# Antibody swaps against a ferric uptake regulator family protein

The target is a ferric uptake regulator family protein from Dyadobacter, or possibly one domain of it: MSIEEQILLYFDENNLRRSSKKILVAKYLTAYQTEVAAETLWIMIRQKRMNISIASVYQALKWLVDLGYATKILKGRKTLYQIKETTPLSN

The starting antibody Fv, numbered sequentially along each chain: VH: EVQLQESGPSLVKPSQTLSLTCSVTGDSVTSGRWNWIRKFPGNKLEYMGYINRNRFTSYNPSLESRISITRDTSKNQYYLQLNSVTTEDTATYFCARTSDYMVLVYWGQGTTLTVSS VL: QAVVTQESALTTSPGETVTLTCRSSTGAVTPVIFANWVQEKPDHLFTGLIGGTSNRIPGVPARFSGSLIGDKAALTITGAQTEDEAIYFCALSDVFDAVFGGGTKLTVL

The predicted pose of the binder on its target:
């Protein structure tokens, strides 16, 4: 099950409105593959002319970390994020 | 050193499905980003898409309805499937590995496919 | 989709410095729109030179360097050699996709 599918399932199972911003940030973080700063993700998303605030990017990243979908990495004074590697559980 | 080798048919008829294999040695297909690129007659390159280590796939929007990239970790191979081919799909197809974000370091030698009407 | 434009052909001489450029129709090359440079020699021999706009791939001669010049990606060959005669493609990419330019045929006379 991909990270996007897990996130959609999380919203459905908890009767939450799906957040397009959280899904979008998760998608970009997954595609990046290595650790990345929130500002770098924000610039990438805005380069595709999608309006998203830096605050929304931080909120989405915090949410992904709190749920265990992403890891927060401290390198000196920089905070980086990386999607957790997913293992196929059933297919 | 990472090496990549394309294999598959050299001739496919219009409307059929093209299936190509990239065999990888020197690294695992689970440890990076694995790409397909094609070169048309007339010296034009087109990026087709990738599969990365967490099975995330991304495809060129112009191909999205017809393309599939998959892998088999037990064989250390990844695959291109392109449905409903036309003569415009005649090209040399390359597999390639990205060592970091979008750095296309290792290329296969290419396999030429002709779609003959 | 973006159109990536390169010089169609350039001529230089051994020992000269030559710069190839790569421009997108839809915006500037930035630190988050990565330029990759690849070299094609006869019989489909593709070799990656530069990725991430300025990162030289291990084994690539030091005379090759990548940079940004204004809103364009640039490949500079400092002290061109006769073996550098080839077609050079740039690709401008993000995390999802890449667009190749039409390639620059470099002649070294």
């Amino acid at each position: 099950m991909s990270i996007e599918e897990q996130i959609l399932l999380y919203f459905d199972e908890n009767n939450l409105r799906r957040s397009s911003k959280k899904i979008l940030v998760a998608k970009y973080l997954t595609a990046y593959q290595t650790e990345v700063a929130a500002e770098t993700l924000w610039i990438m998303i805005r380069q595709k002319r999608m309006n998203i605030s830096i605050a929304s990017v931080y909120q989405a990243l915090k949410w992904l970390v709190d749920l265990g979908y992403a890891t927060k990495i401290l390198k000196g004074r920089k905070t980086l994020y990386q999607i957790k590697e997913t293992t196929p559980l059933s297919n | 050193e990472v090496q990549l080798q394309e294999s598959g048919p050299s001739l496919v008829k219009p409307s059929q499905t093209l299936s190509l294999t990239c065999s990888v040695t020197g690294d695992s297909v689970t440890s990076g980003r694995w790409n397909w690129i094609r070169k048309f007659p007339g010296n034009k390159l087109e990026y087709m898409g990738y599969i990365n280590r967490n099975r995330f796939t991304s495809y060129n929007p112009s191909l999205e309805s017809r393309i599939s990239i998959t892998r088999d970790t037990s064989k250390n191979q990844y695959y291109l499937q392109l449905n409903s081919v036309t003569t415009e799909d005649t090209a040399t197809y390359f597999c390639a590995r990205t060592s970091d974000y979008m750095v296309l370091v290792y290329w296969g030698q290419g396999t030429t496919l002709t779609v003959s009407s | 989709q973006a159109v990536v434009t390169q010089e169609s052909a350039l001529t230089t001489s051994p020992g000269e410095t030559v710069t190839l450029t790569c421009r997108s129709s839809t915006g500037a090359v930035t630190p988050v729109i990565f330029a990759n440079w690849v070299q094609e020699k006869p019989d489909h021999l593709f070799t990656g030179l530069i990725g991430g706009t300025s990162n030289r791939i291990p084994g690539v001669p030091a005379r090759f360097s990548g940079s940004l010049i204004g809103d364009k990606a640039a490949l500079t060959i400092t002290g061109a050699q006769t073996e550098d005669e080839a077609i050079y493609f740039c690709a401008l990419s993000d995390v999802f996709d890449a667009v190749f330019g039409g390639g620059t045929k470099l002649t070294v006379l």

Every effect comes from a computed assessment of a predicted interface, so neither structures nor outcomes are measured.

## Light-chain loops and the target's helices

The first trial, light-chain Asp94Asn/Phe96Trp, gives a large predicted loss. In the starting design, Asp94 forms a salt bridge with target Lys48, and Phe96 rests against target Lys27, Tyr28 and Ala31. The bigger tryptophan may crowd that helix, but the variant cannot be placed reliably, and neither swap is tested alone.

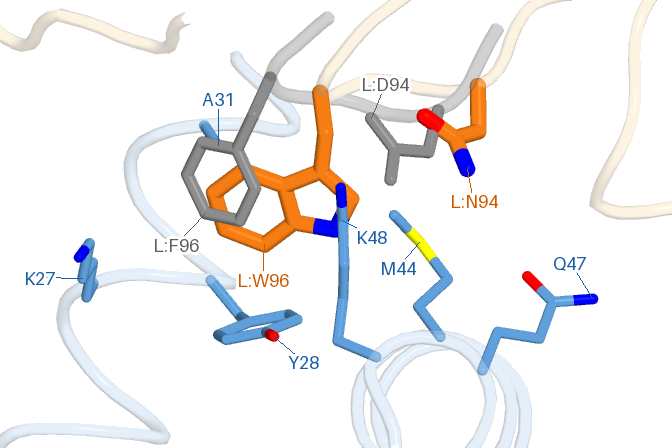
Light-chain Asp94Asn/Phe96Trp near target Lys27, Tyr28, Ala31 and Lys48, with old side chains gray, new ones orange and target residues blue. The close-ups each come from a single predicted structure, whose polar contacts are dashed; the text follows the consensus of the predictions, so the two can differ.

Light-chain Thr30Ile/Phe96Leu leaves the prediction essentially level. Leu96 reaches the same target residues as phenylalanine, suggesting that a hydrophobic side chain can serve here without a ring. Light-chain position 30 stays at the fringe, near target Gln47. Contacts elsewhere come and go, and the starting design remains the current lead.

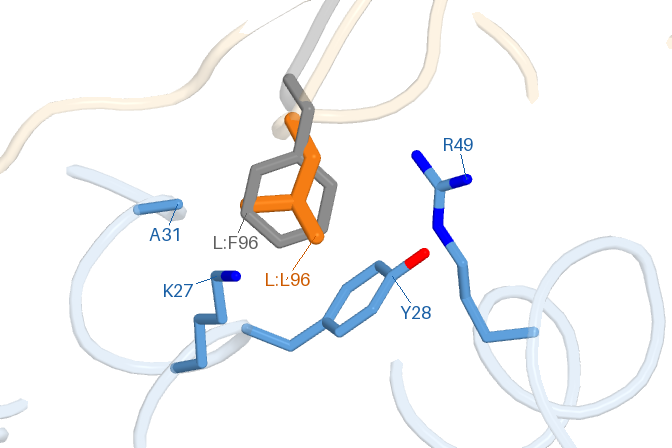
Light-chain Phe96Leu beside target Lys27, Tyr28 and Ala31.

## CDR-H2 and CDR-L3 around target Ala31

Heavy-chain Tyr50Met/Asn52Tyr brings a large predicted loss. Tyr50 only grazes target Ala31, whereas Asn52 hydrogen-bonds to target Gln33 and the backbone of target Thr30. A bulky tyrosine probably cannot reproduce the short amide's geometry, although the new arrangement is too uncertain to confirm this.

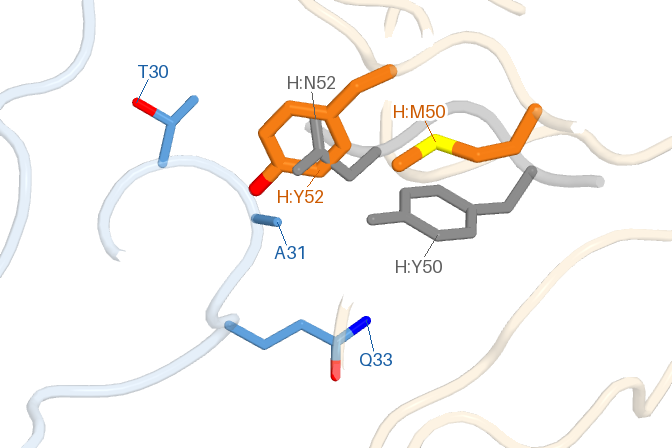
Heavy-chain Tyr50Met/Asn52Tyr with target Thr30, Ala31 and Gln33.

Combining heavy-chain Gly32Ala/Arg53Ser with light-chain Asp94Asn/Val95Gln produces a predicted loss. The swaps remove the charges that pair with target Glu85 and Lys48. They also put a polar amide where Val95 nestles among target Tyr28, Ala31, Tyr32 and Met44. Either change could hurt, but no dependable binding geometry emerges.

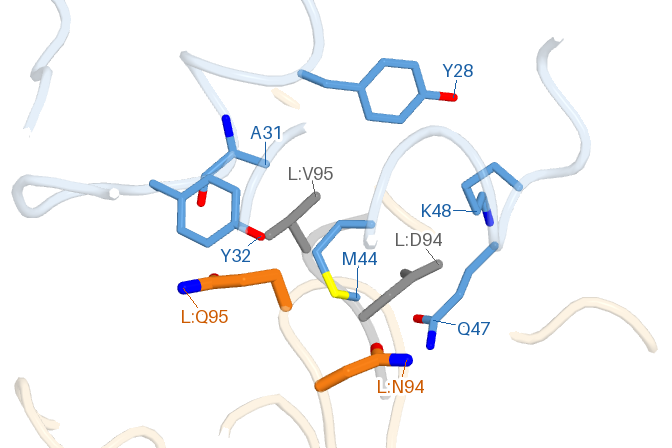
Light-chain Asp94Asn/Val95Gln with target Tyr28, Tyr32, Met44 and Lys48.

For heavy-chain Tyr50Val/Arg55Asn plus light-chain Val95Ala, the predicted loss is large. Of the original residues, only Val95 is firmly engaged, so alanine may leave its hydrophobic site underfilled. The variant's contacts are unresolved, and the heavy-chain swaps may contribute too.

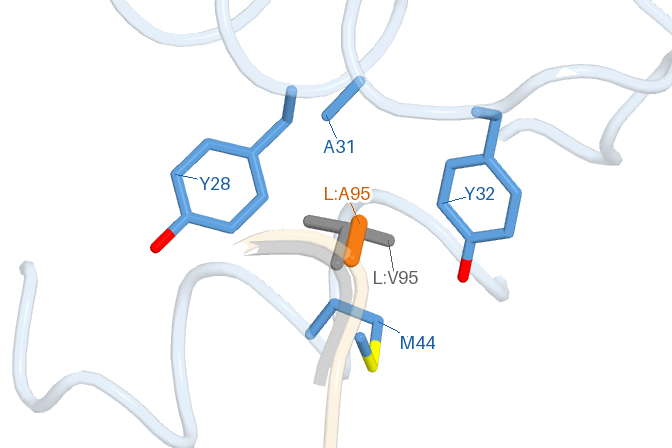
Light-chain Val95Ala among target Tyr28, Ala31, Tyr32 and Met44.

## CDR-H2 and the target's C-terminal stretch

Heavy-chain Asn54Tyr/Val105Asp with light-chain Asp94Thr yields a large predicted gain, and all three swaps enter the current lead. Where Asn54 merely skims the surface, Tyr54 lies against target Thr30, Gln33 and Ile83 and hydrogen-bonds to the backbones of the latter two. Heavy-chain Thr73 also gains hydrogen bonds to target Asn91.

Tyrosine's broad ring and polar tip offer a plausible explanation, though the swap is not isolated. Neither Asp105 nor Thr94 holds a lasting contact, so the salt bridge to target Lys48 appears dispensable here.

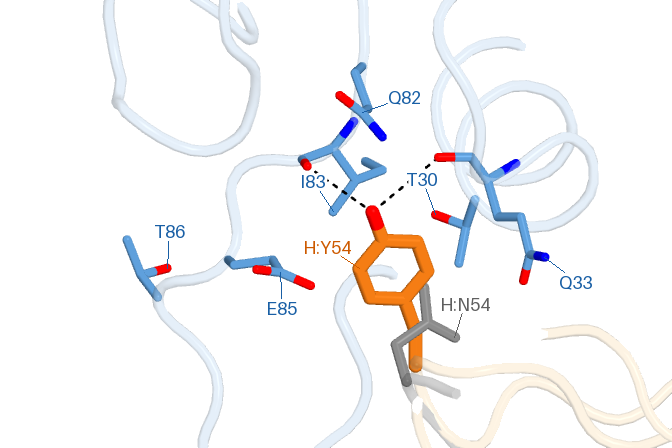
Heavy-chain Asn54Tyr beside target Thr30, Gln33 and Ile83.

Next, heavy-chain Tyr54Leu/Ser58Tyr with light-chain Val95Leu/Phe96Leu causes a large predicted loss. Leucine cannot supply the hydrogen bonds of the Tyr54 hydroxyl, and its shape may suit the Val95 site poorly. Phe96Leu, tolerated earlier, is a weaker suspect. Without a trustworthy model of the complex, these remain inferences.

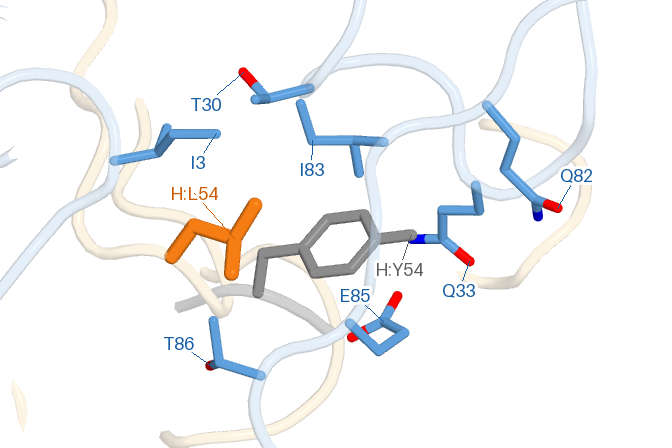
Heavy-chain Tyr54Leu with target Thr30, Gln33 and Ile83.

Heavy-chain Asn52Glu/Arg55Met also ends in a large predicted loss. In the current lead, Asn52 bonds to target Thr30 and Gln33, while Arg55 hydrogen-bonds to target Ser90 and leans on target Asn91. Neither new side chain can ordinarily donate a hydrogen bond, which may be why the variant finds no clear placement.

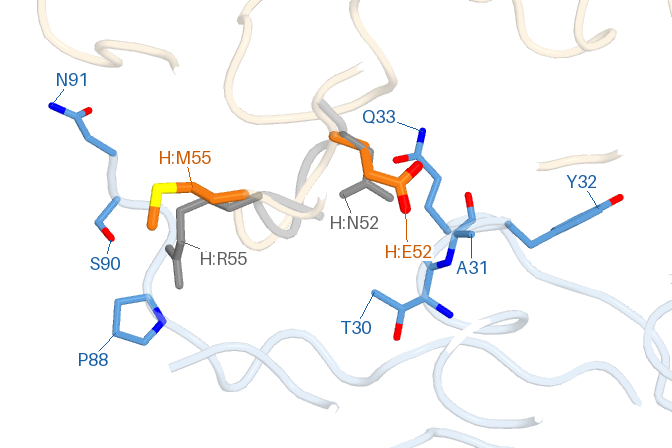
Heavy-chain Asn52Glu/Arg55Met, superimposed on the earlier design's pose, near target Thr30, Gln33, Ser90 and Asn91.

With heavy-chain Phe56Glu and light-chain Thr30Tyr/Phe96Leu comes another large predicted loss. Phe56 normally covers target Lys27, Thr30 and Ala31, sharing that helix with Phe96. Burying a carboxylate there would probably be costly despite the nearby lysine, but the new contacts cannot be read with confidence.

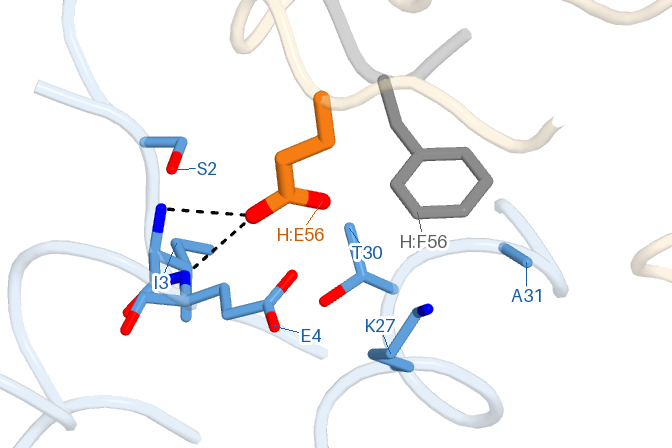
Heavy-chain Phe56Glu beside target Lys27, Thr30 and Ala31.

Heavy-chain Tyr54Asn/Arg55Glu registers a large predicted loss. It removes the ring that spans target Thr30, Gln33 and Ile83 and reverses the charge beside target Ser90 and Asn91. Both neighboring footholds may be weakened, though where this variant sits is uncertain.

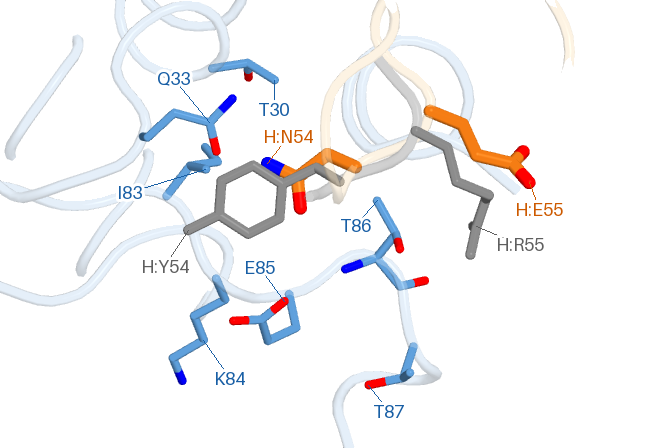
Heavy-chain Tyr54Asn/Arg55Glu with target Thr30, Gln33, Ile83 and Glu85.

## The loops around target Tyr32 and Gln33

Heavy-chain Arg53Lys/Met102Trp delivers a predicted gain and becomes the current lead. Lys53 preserves arginine's contacts with target Gln33 and its salt bridge to target Glu85. Trp102 reaches target Tyr32, where methionine has no stable contact, and heavy-chain Arg33 adds a hydrogen bond to that tyrosine's backbone. The new aromatic contact seems the likelier contributor, but the swaps arrive together.

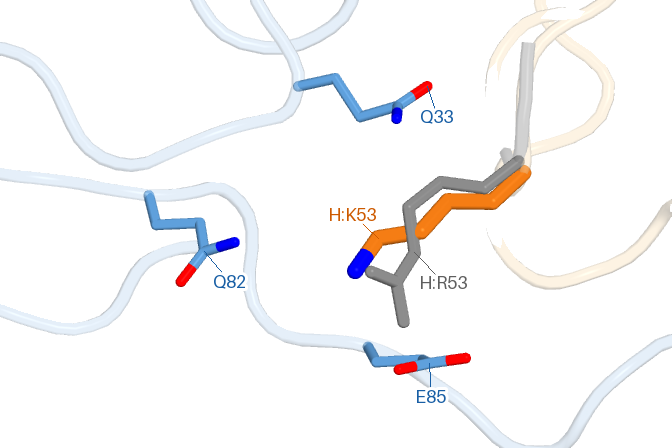
Heavy-chain Arg53Lys near target Gln33, Gln82 and Glu85.

The trial of heavy-chain Lys53Ile/Phe56Leu/Trp102Ser shows a large predicted loss. Ile53 still meets target Gln33 but cannot pair with target Glu85. Leu56 no longer reaches target Lys27, and little Ser102 lets go of target Tyr32. Each swap removes an interaction, so the cost may be shared.

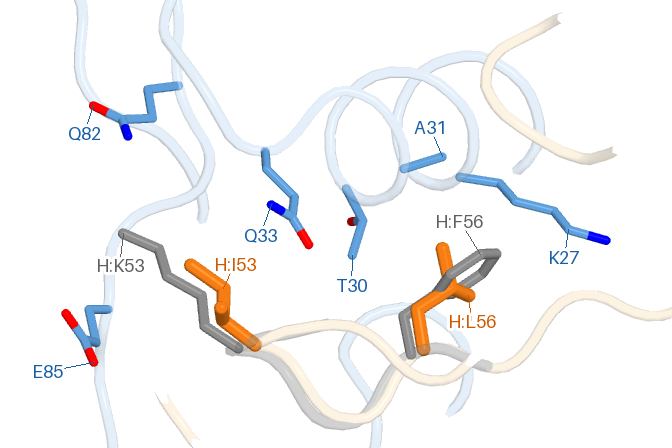
Heavy-chain Lys53Ile/Phe56Leu with target Lys27, Thr30, Gln33 and Glu85.

Heavy-chain Tyr50Trp/Phe56Val together with light-chain Phe34Ile leads to a large predicted loss. Trp50 settles onto target Ala31, but Val56 retains only target Thr30, and Ile34 loses a faint contact with target Tyr32. Hydrogen bonds from heavy-chain Arg33, Lys53 and Tyr54 also disappear. As in the previous trial, a smaller side chain at position 56 seems to cover too little helix.

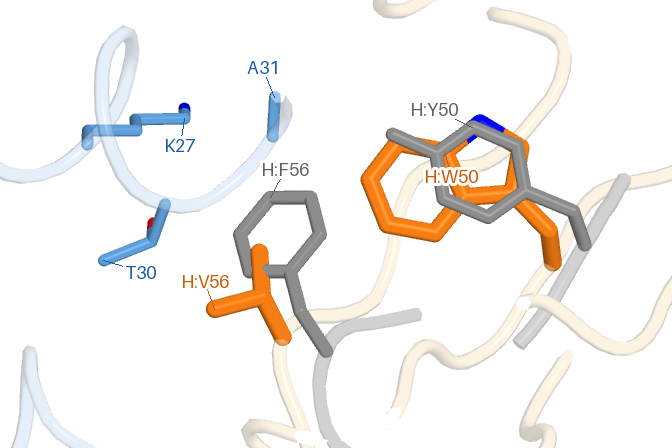
Heavy-chain Tyr50Trp/Phe56Val beside target Lys27, Thr30 and Ala31.

## The rim and center of the interface

Heavy-chain Tyr50Phe/Arg55Tyr with light-chain Ile33Pro results in a predicted loss. Phe50 brushes target Ala31 just as tyrosine does. Tyr55, however, gives up arginine's contacts with target Leu89 and Asn91, and Pro33 loosens the contact with target Gln47. Thinner packing at both edges may account for the result.

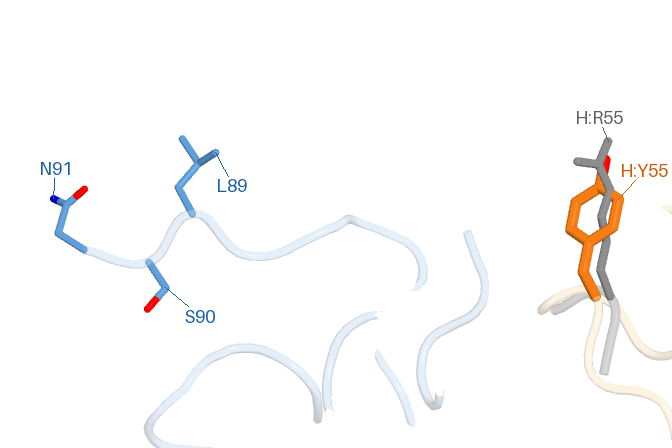
Heavy-chain Arg55Tyr near target Leu89, Ser90 and Asn91.

From heavy-chain Arg33Gln/Lys53Arg/Tyr54Asn/Trp102Gly, the outcome is a predicted loss. Arg53 keeps the salt bridge, but the bonds from Arg33 to the target backbone at Ala31 and Tyr32 vanish, as does the Trp102 contact. Asn54 bonds to the backbone of target Thr30 instead of Gln33 and Ile83. New contacts elsewhere apparently do not compensate.

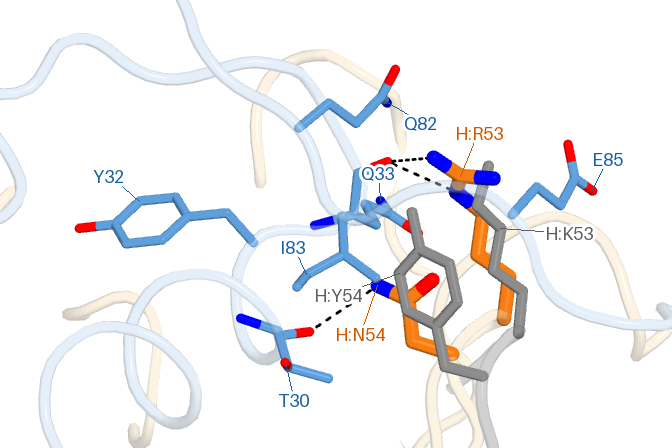
Heavy-chain Lys53Arg/Tyr54Asn with target Thr30, Gln33, Ile83 and Glu85.

Heavy-chain Ser31Leu/Tyr101Asp/Trp102Phe with light-chain Val95Ile earns a predicted gain, and all four swaps are kept. Phe102 maintains the contact with target Tyr32. Ile95 meets the same residues as valine and may fill the site more fully. Leu31 and Asp101 make no persistent contact, yet heavy-chain Gly32, Asn52 and Asp100 gain hydrogen bonds to target Gln33, while heavy-chain Arg33 and Lys53 each give one up. The loops may be resettling, and no single swap can take the credit.

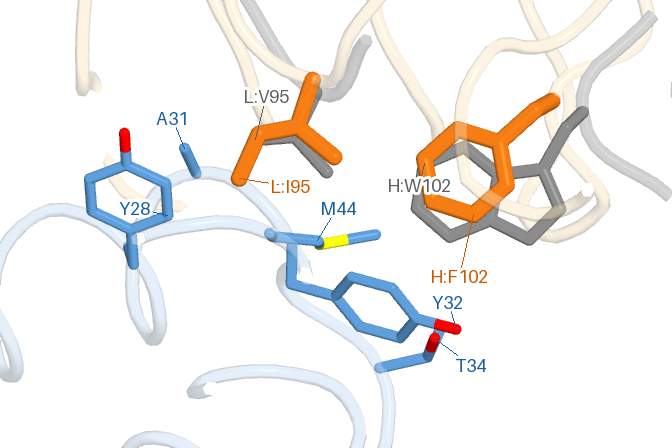
Light-chain Val95Ile and heavy-chain Trp102Phe with target Tyr28, Ala31, Tyr32 and Met44.

## The whole interface

That last design is the best overall, a large predicted gain over the start with a confidently modelled interface. It carries heavy-chain Ser31Leu/Arg53Lys/Asn54Tyr/Tyr101Asp/Met102Phe/Val105Asp and light-chain Asp94Thr/Val95Ile.

Its sequence: VH: EVQLQESGPSLVKPSQTLSLTCSVTGDSVTLGRWNWIRKFPGNKLEYMGYINKYRFTSYNPSLESRISITRDTSKNQYYLQLNSVTTEDTATYFCARTSDDFVLDYWGQGTTLTVSS VL: QAVVTQESALTTSPGETVTLTCRSSTGAVTPVIFANWVQEKPDHLFTGLIGGTSNRIPGVPARFSGSLIGDKAALTITGAQTEDEAIYFCALSTIFDAVFGGGTKLTVL

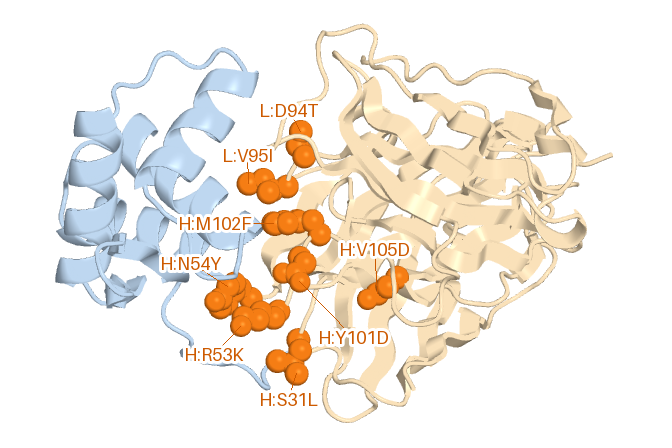
The final complex, with the target pale blue, the binder pale orange and side chains that differ from the start as orange spheres.

The predictions favor hydrophobic cover over target Lys27 through Tyr32 and nearby Met44. That means phenylalanine at heavy-chain 56, an aromatic ring at heavy-chain 102, isoleucine or valine at light-chain 95, and phenylalanine or perhaps leucine at light-chain 96.

Beside this patch, they favor heavy-chain hydrogen-bond donors: Arg33, compact Asn52 and Tyr54 for the target backbone and Gln33, and Arg55 for the target's tail. Lysine or arginine suits heavy-chain 53, although its salt bridge to target Glu85 is not a steady feature of the final model.

Because the swaps come in groups, individual warnings are tentative. The predictions nevertheless argue against shrinking or charging heavy-chain Phe56, enlarging heavy-chain Asn52, removing the rings at heavy-chain 54 and 102, and placing a tiny or polar side chain at light-chain 95.